Scientist: The binder covers a largely helical face of an HTH cro/C1-type domain-containing protein, along with the adjoining loops. It is a nanobody, numbered sequentially along its chain rather than by an antibody scheme.

The target sequence: MPRSTGSPPWVVDNRRRVGEQIRAARLRAQLTQEAVANRCEMERPNYVRIERGQASATLDTLFLIANALGVPLADLVR

The starting design: QVQLQESGGGLVQPGGSLRLSCAASGSISSLSLIGWYRQAPGKQREQVATISSSGKLYYADSVKGRFTISRDNAKNTVYLQMNSLKPEDTAVYYCNAWKRGPYGVGTDSWGQGTQVTVSS

Predicted starting complex, target first:
Amino acid sequence: MPRSTGSPPWVVDNRRRVGEQIRAARLRAQLTQEAVANRCEMERPNYVRIERGQASATLDTLFLIANALGVPLADLVR
Amino acid sequence: QVQLQESGGGLVQPGGSLRLSCAASGSISSLSLIGWYRQAPGKQREQVATISSSGKLYYADSVKGRFTISRDNAKNTVYLQMNSLKPEDTAVYYCNAWKRGPYGVGTDSWGQGTQVTVSS
């Protein structure tokens, strides 16, 4: 499937904000990126890109991350 | 919610060995992950070794070949055999049990920690 032009800036800004909220929740849980990736059964670099807003995570992936962090997904995307 | 109690920490010389134990108050066979984390002063708590419910093992790169995690489901106990210990292994070691939640919210249980000090 051809991708349209890149995501609009406001979407990219929100993706980065969500990534920052994921990082904040991870730090409150006192987990490393490696630990969260292990819980999600994903490769650490793929998890790190999500935290940095450099990857567009699927809904399923966001639920896995929320489960790994012990928080509702709503807390990560507000 | 499972309660966890660590034991086996102590002072050991470089190159020495210790075996940590983690006794759980309930069944460990149904947990999604169980294992060991450590935290040195001024550092973030890091994952050391875990076992999943299916038996999949994780080891941090810094401990591969030196540490071995194992479990005894009948005794609800997890062990960490630590060989060839180095000063950089000095930390408080925590047992952790994590269970994936059915509604997208997982549950953690942490032990109180046991100190391992590797020093000449």

What lies on that face?

Colleague: One stretch of the target runs from Arg26 to Glu41 and includes Glu34, Asn38 and Arg39. Another runs from Phe63 through Asn67 to Pro72. The binder meets the first with framework and CDR residues, and the second with CDR3. All structures and outcomes here are model predictions, so experiments might show something different.

Scientist: What happens with G106P, in CDR3?

Colleague: The candidate ranks about level with the starting design, which stays. Gly106 hydrogen-bonds through its backbone to the target's Asn67. Proline has no backbone NH, and instead rests against the target's Asn67 and Gly70. The binder's Gly104 also loses its bond to Asn67, so new packing may roughly offset lost polar contacts.

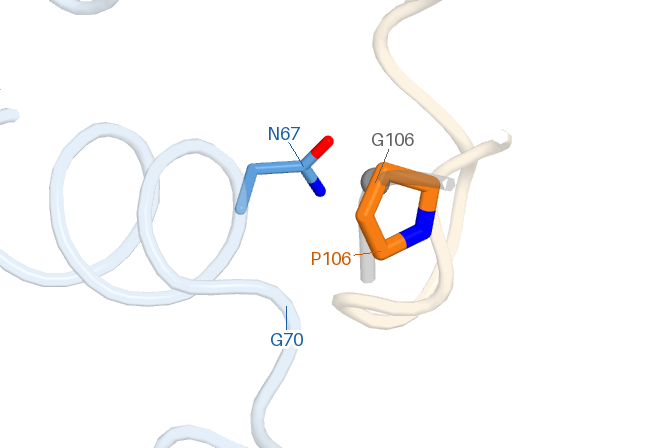
G106P near target Asn67 and Gly70, with the old side chain in gray, the new one in orange and target residues in blue. The close-ups each come from a single predicted structure, whose polar contacts are dashed; a bond that most other predictions lack is treated as absent in the text.

Scientist: And G101S, in the same loop?

Colleague: Predicted affinity increases, and this becomes the working design. Glycine and serine both make a backbone hydrogen bond to the target's Asn67, so that contact doesn't explain the gain. A residue less flexible than glycine may steady the loop.

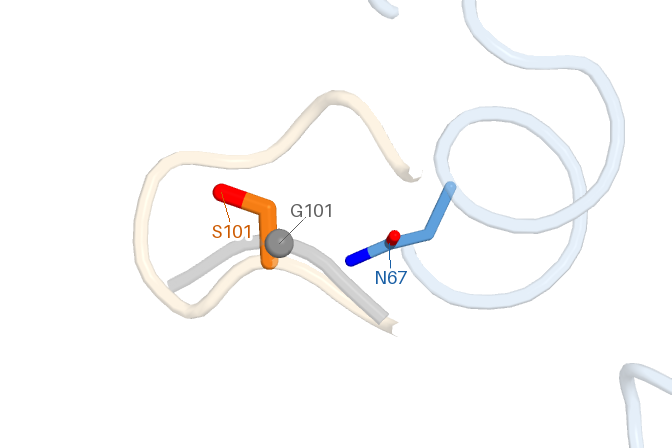
G101S with target Asn67.

Scientist: How about Y58R/S101A, in CDR2 and CDR3?

Colleague: The pair underperforms in silico and is dropped. Tyr58 lies against the target's Glu34 and Asn38 and hydrogen-bonds to Glu34. Arginine forms a salt bridge with Glu34 and a hydrogen bond to Asn38, while Ala101 keeps the backbone bond. However, the binder's Leu33 and Tyr37 lose their contacts with the target's Arg39, and Tyr37 also leaves the target's Leu31. Neither edit can be blamed alone.

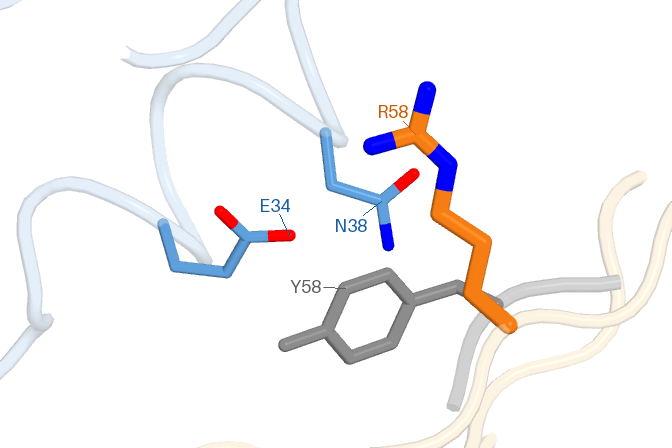
Y58R with target Glu34 and Asn38.

Scientist: What does W98E do in CDR3?

Colleague: It ranks far worse, and the working design stands. Trp98 lies against the target's Arg39 and Ala68, whereas glutamate leaves the complex without a reliable predicted arrangement. An acid might seem a natural partner for arginine, but the broad indole ring probably supplies packing that a charge cannot replace.

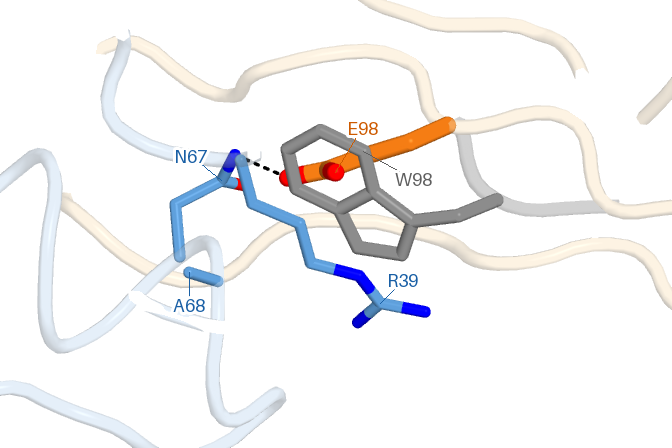
W98E with target Arg39, Asn67 and Ala68.

Scientist: Where does G104I, also in CDR3, land?

Colleague: The calculation disfavors it, so it is left out. Gly104 only grazes the target's Ala66, Asn67 and Val71. Isoleucine reaches the target's Pro72, but hydrogen bonds disappear between binder Tyr37 and target Arg39, and between binder Tyr58 and target Glu34. The added bulk may shift how the binder sits.

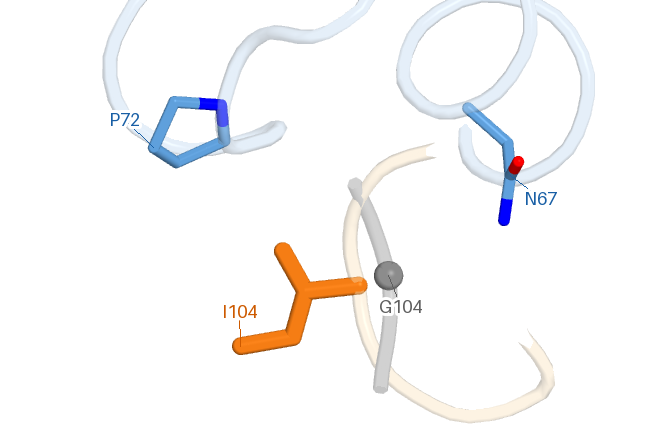
G104I with target Asn67 and Pro72.

Scientist: And D108H, toward the end of CDR3?

Colleague: Predicted affinity decreases sharply, and aspartate stays. Asp108 forms a salt bridge with the target's Arg39. Histidine lacks the negative charge, and the binder can no longer be placed with confidence, suggesting that this charge pair anchors the interface.

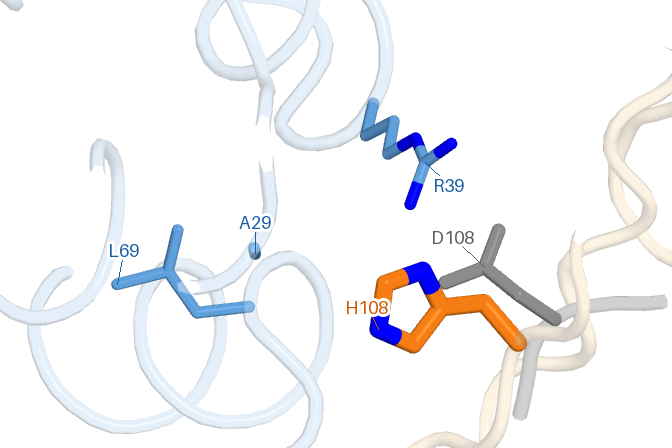
D108H with target Ala29, Arg39 and Leu69.

Scientist: What about Y58F/S101Q?

Colleague: This candidate is superior by the score and becomes the working design. Phe58 gives up tyrosine's hydrogen bond to the target's Glu34 but still covers Glu34 and Asn38. Gln101 retains the backbone bond to the target's Asn67, and the binder's framework Arg45 gains one to the backbone of target Gln30. The hydroxyl looks dispensable, though the credit belongs to the pair.

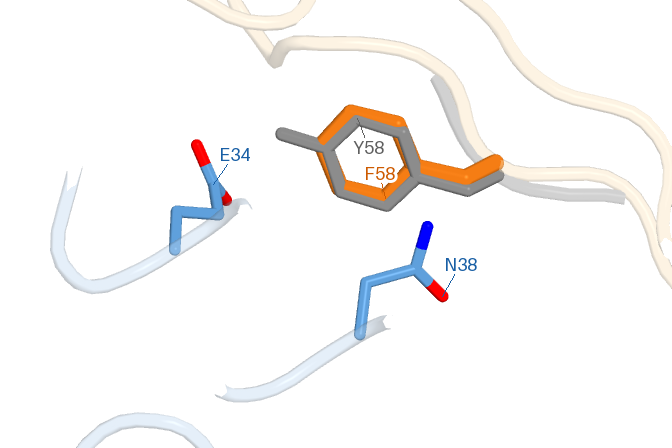
Y58F with target Glu34 and Asn38.

Scientist: How does R100Y fare, in CDR3?

Colleague: It ranks worse and is set aside. Arg100 hydrogen-bonds to the backbone of the target's Arg39 and leans on Asn67. Tyrosine merely brushes Asn67, and the binder's Tyr37 and Gln44 lose hydrogen bonds too. Arginine's long reach and hydrogen-bond donors seem suited to spanning the two target stretches.

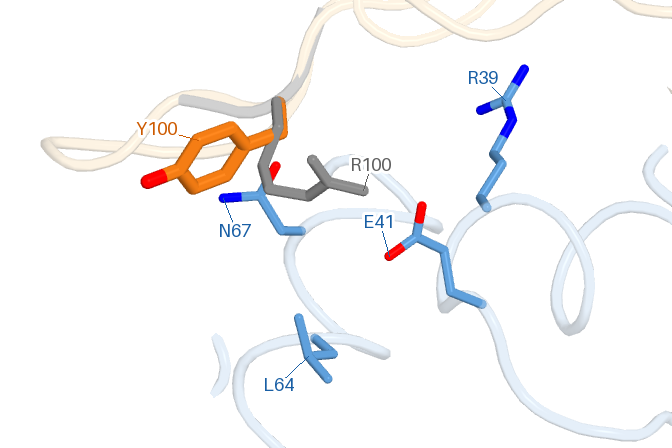
R100Y with target Arg39, Glu41, Leu64 and Asn67.

Scientist: And S54R/F58Y, both in CDR2?

Colleague: Predicted affinity is essentially unchanged, so neither is adopted. Ser54 has no lasting target contact, while arginine forms a salt bridge with the target's Glu41. Tyr58 restores the hydrogen bond to Glu34, but the binder's Arg45 loses its bond to target Gln30. The new polar contacts may only repay that loss and the cost of shedding water.

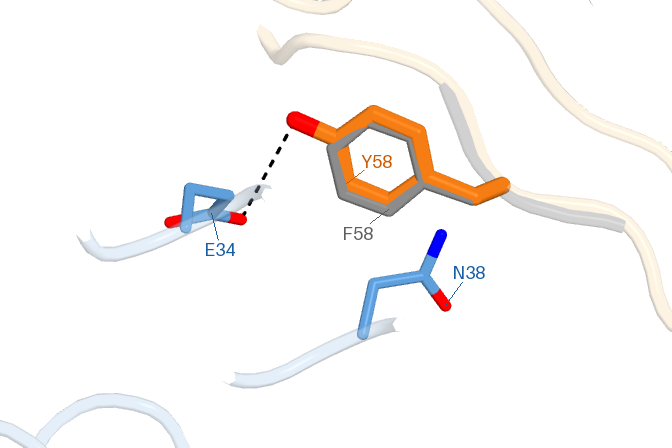
F58Y with target Glu34 and Asn38.

Scientist: What comes of T50N, in CDR2?

Colleague: The candidate is inferior by the score, and threonine stays. Thr50 hydrogen-bonds to the target's Asn38, which asparagine hardly reaches. The binder's Tyr37 also loses its bond to target Arg39, and Arg45 its bonds to the backbone of target Ala29 and Gln30. Polarity alone seems insufficient without the hydroxyl's geometry.

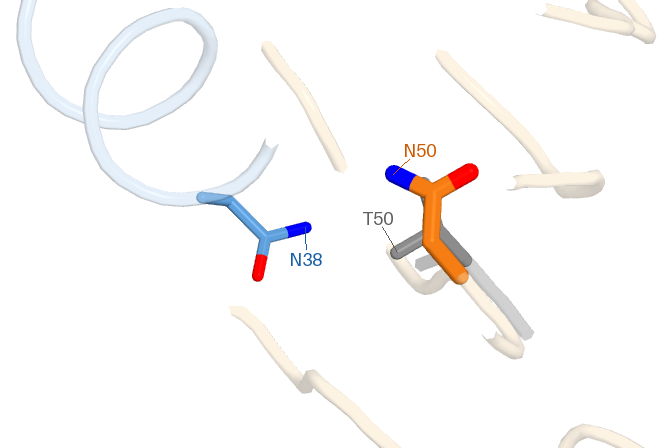
T50N with target Asn38.

Scientist: How about L33Y, in CDR1?

Colleague: It underperforms in silico by a wide margin and is discarded. Leu33 sits against the target's Arg39. Tyrosine instead contacts Asn38 and hydrogen-bonds to its backbone. Meanwhile the binder's Tyr37, Gln44 and Gln47 lose contacts with the target's Arg39, Thr32 and Asn38, respectively. The larger ring probably pushes the framework out of position.

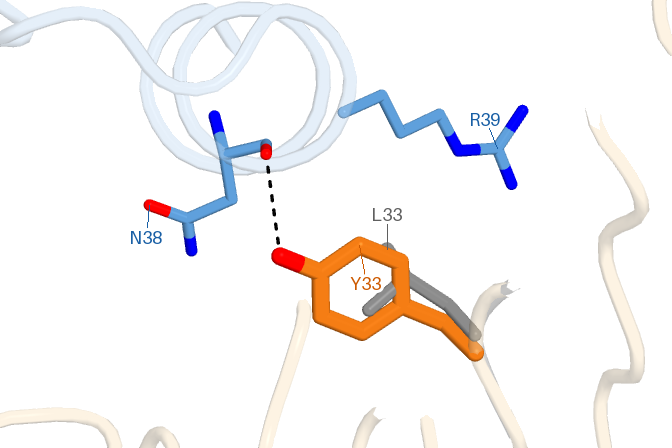
L33Y with target Asn38 and Arg39.

Scientist: And P102F, in CDR3?

Colleague: Predicted affinity decreases, so proline remains. Pro102 just skims the target's Asn67, and phenylalanine finds no stable partner. The contacts explain little, but proline may help shape the loop.

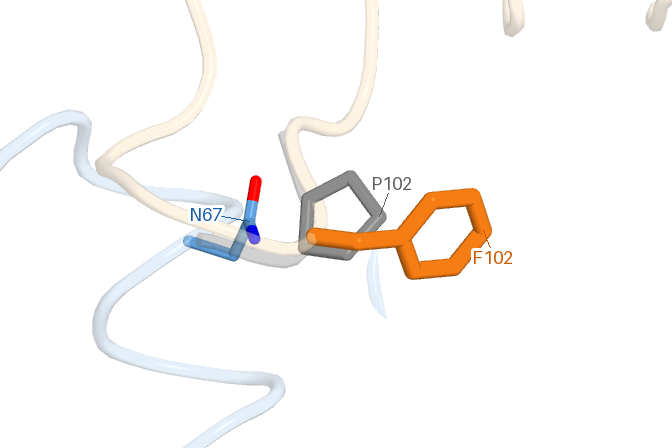
P102F with target Asn67.

Scientist: What does R100P give?

Colleague: The calculation strongly disfavors it, and Arg100 stays. Proline loses the bond to the backbone of the target's Arg39 and scarcely meets Asn67, while the binder's Tyr37 loses its bond to Arg39. As with tyrosine, arginine's bridging contacts are gone, and proline may also distort the loop.

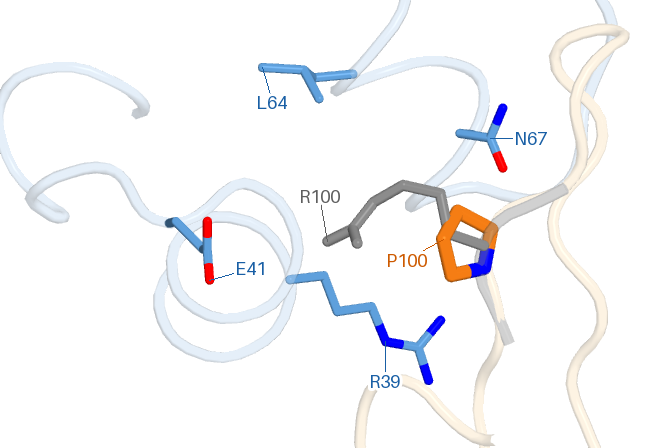
R100P with target Arg39, Glu41, Leu64 and Asn67.

Scientist: How does Y103T do, in CDR3?

Colleague: It outperforms the working design in silico and takes its place. Neither tyrosine nor threonine keeps steady contact with the target. The neighboring Gly104, however, regains a backbone-to-backbone hydrogen bond with the target's Asn67, so the benefit may come through loop shape.

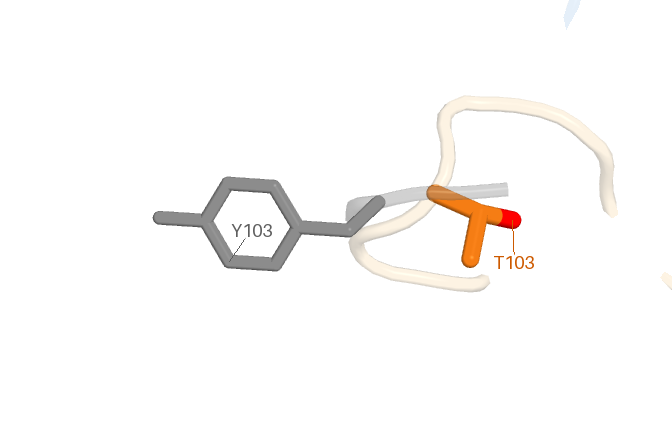
Y103T, with no target residue close enough to be drawn.

Scientist: What about F58L/G104S?

Colleague: Together they rank far worse and are dropped. Leu58 keeps phenylalanine's contact with the target's Asn38 but loses Glu34. Ser104 keeps the backbone bond to Asn67 and adds contact with the target's Phe63. The binder's Tyr37 lets go of both target Leu31 and Arg39. Either edit, or both, could be responsible.

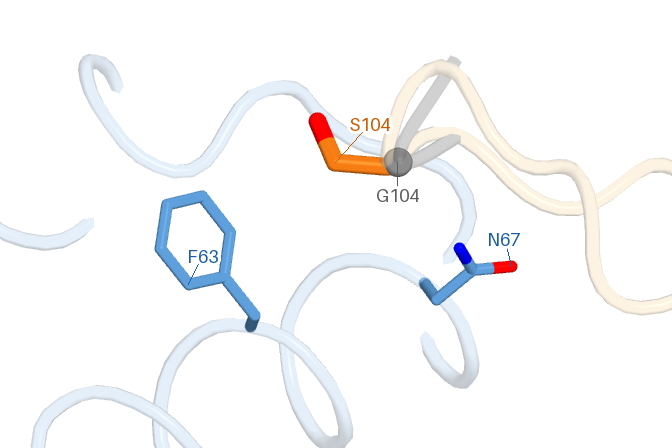
G104S with target Phe63 and Asn67.

Scientist: And G104L?

Colleague: Predicted affinity decreases steeply, so glycine stays. Leucine meets the target's Phe63 but forfeits the backbone bond to Asn67. Every replacement tried here accompanies a worse ranking, which suggests that the loop needs glycine's small size or backbone freedom.

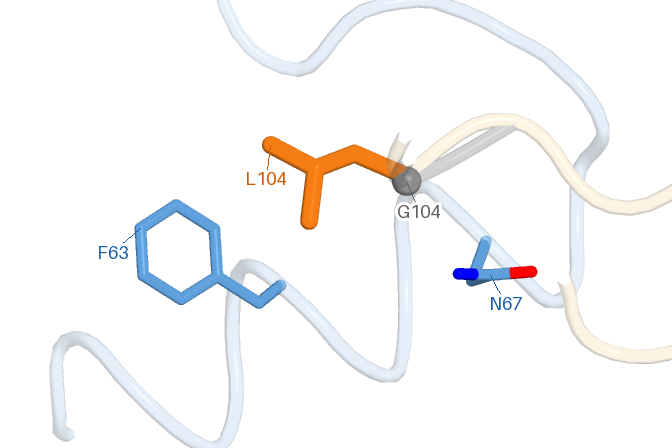
G104L with target Phe63 and Asn67.

Scientist: Which design comes out best overall?

Colleague: The one carrying Y58F/G101Q/Y103T relative to the start. It ranks far better than the starting design, with a confidently predicted interface.

Its sequence is: QVQLQESGGGLVQPGGSLRLSCAASGSISSLSLIGWYRQAPGKQREQVATISSSGKLFYADSVKGRFTISRDNAKNTVYLQMNSLKPEDTAVYYCNAWKRQPTGVGTDSWGQGTQVTVSS

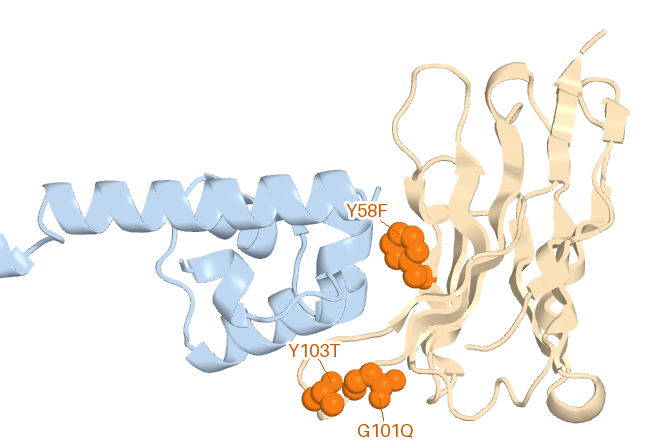
The whole final complex, with the target in pale blue, the binder in pale orange and side chains that differ from the start as orange spheres.

Scientist: So what does this target want from a binder?

Colleague: The predictions favor surrounding the target's Arg39 with an acid at binder position 108, a broad aromatic at 98, a compact hydrophobic residue at 33, and hydrogen bonds from Tyr37, Asn96 and Arg100. At the target's Asn38, they favor the binder's Thr50 and Gln47, with an aromatic ring at 58 that also covers Glu34. The framework's Gln44 and Arg45 hold the target backbone from Ala29 to Leu31.

The target's Asn67 is met largely by CDR3 backbone, from Gln101, Gly104 and Gly106, while Val105 covers target Gly70 through Pro72. The calculations prefer keeping Pro102 and Gly104, with threonine over tyrosine at 103. They argue against bulk at 33 or 104, replacing Trp98, Arg100 or Asp108, and adding a salt bridge or hydrogen bond at the expense of the existing contacts around the target's Arg39.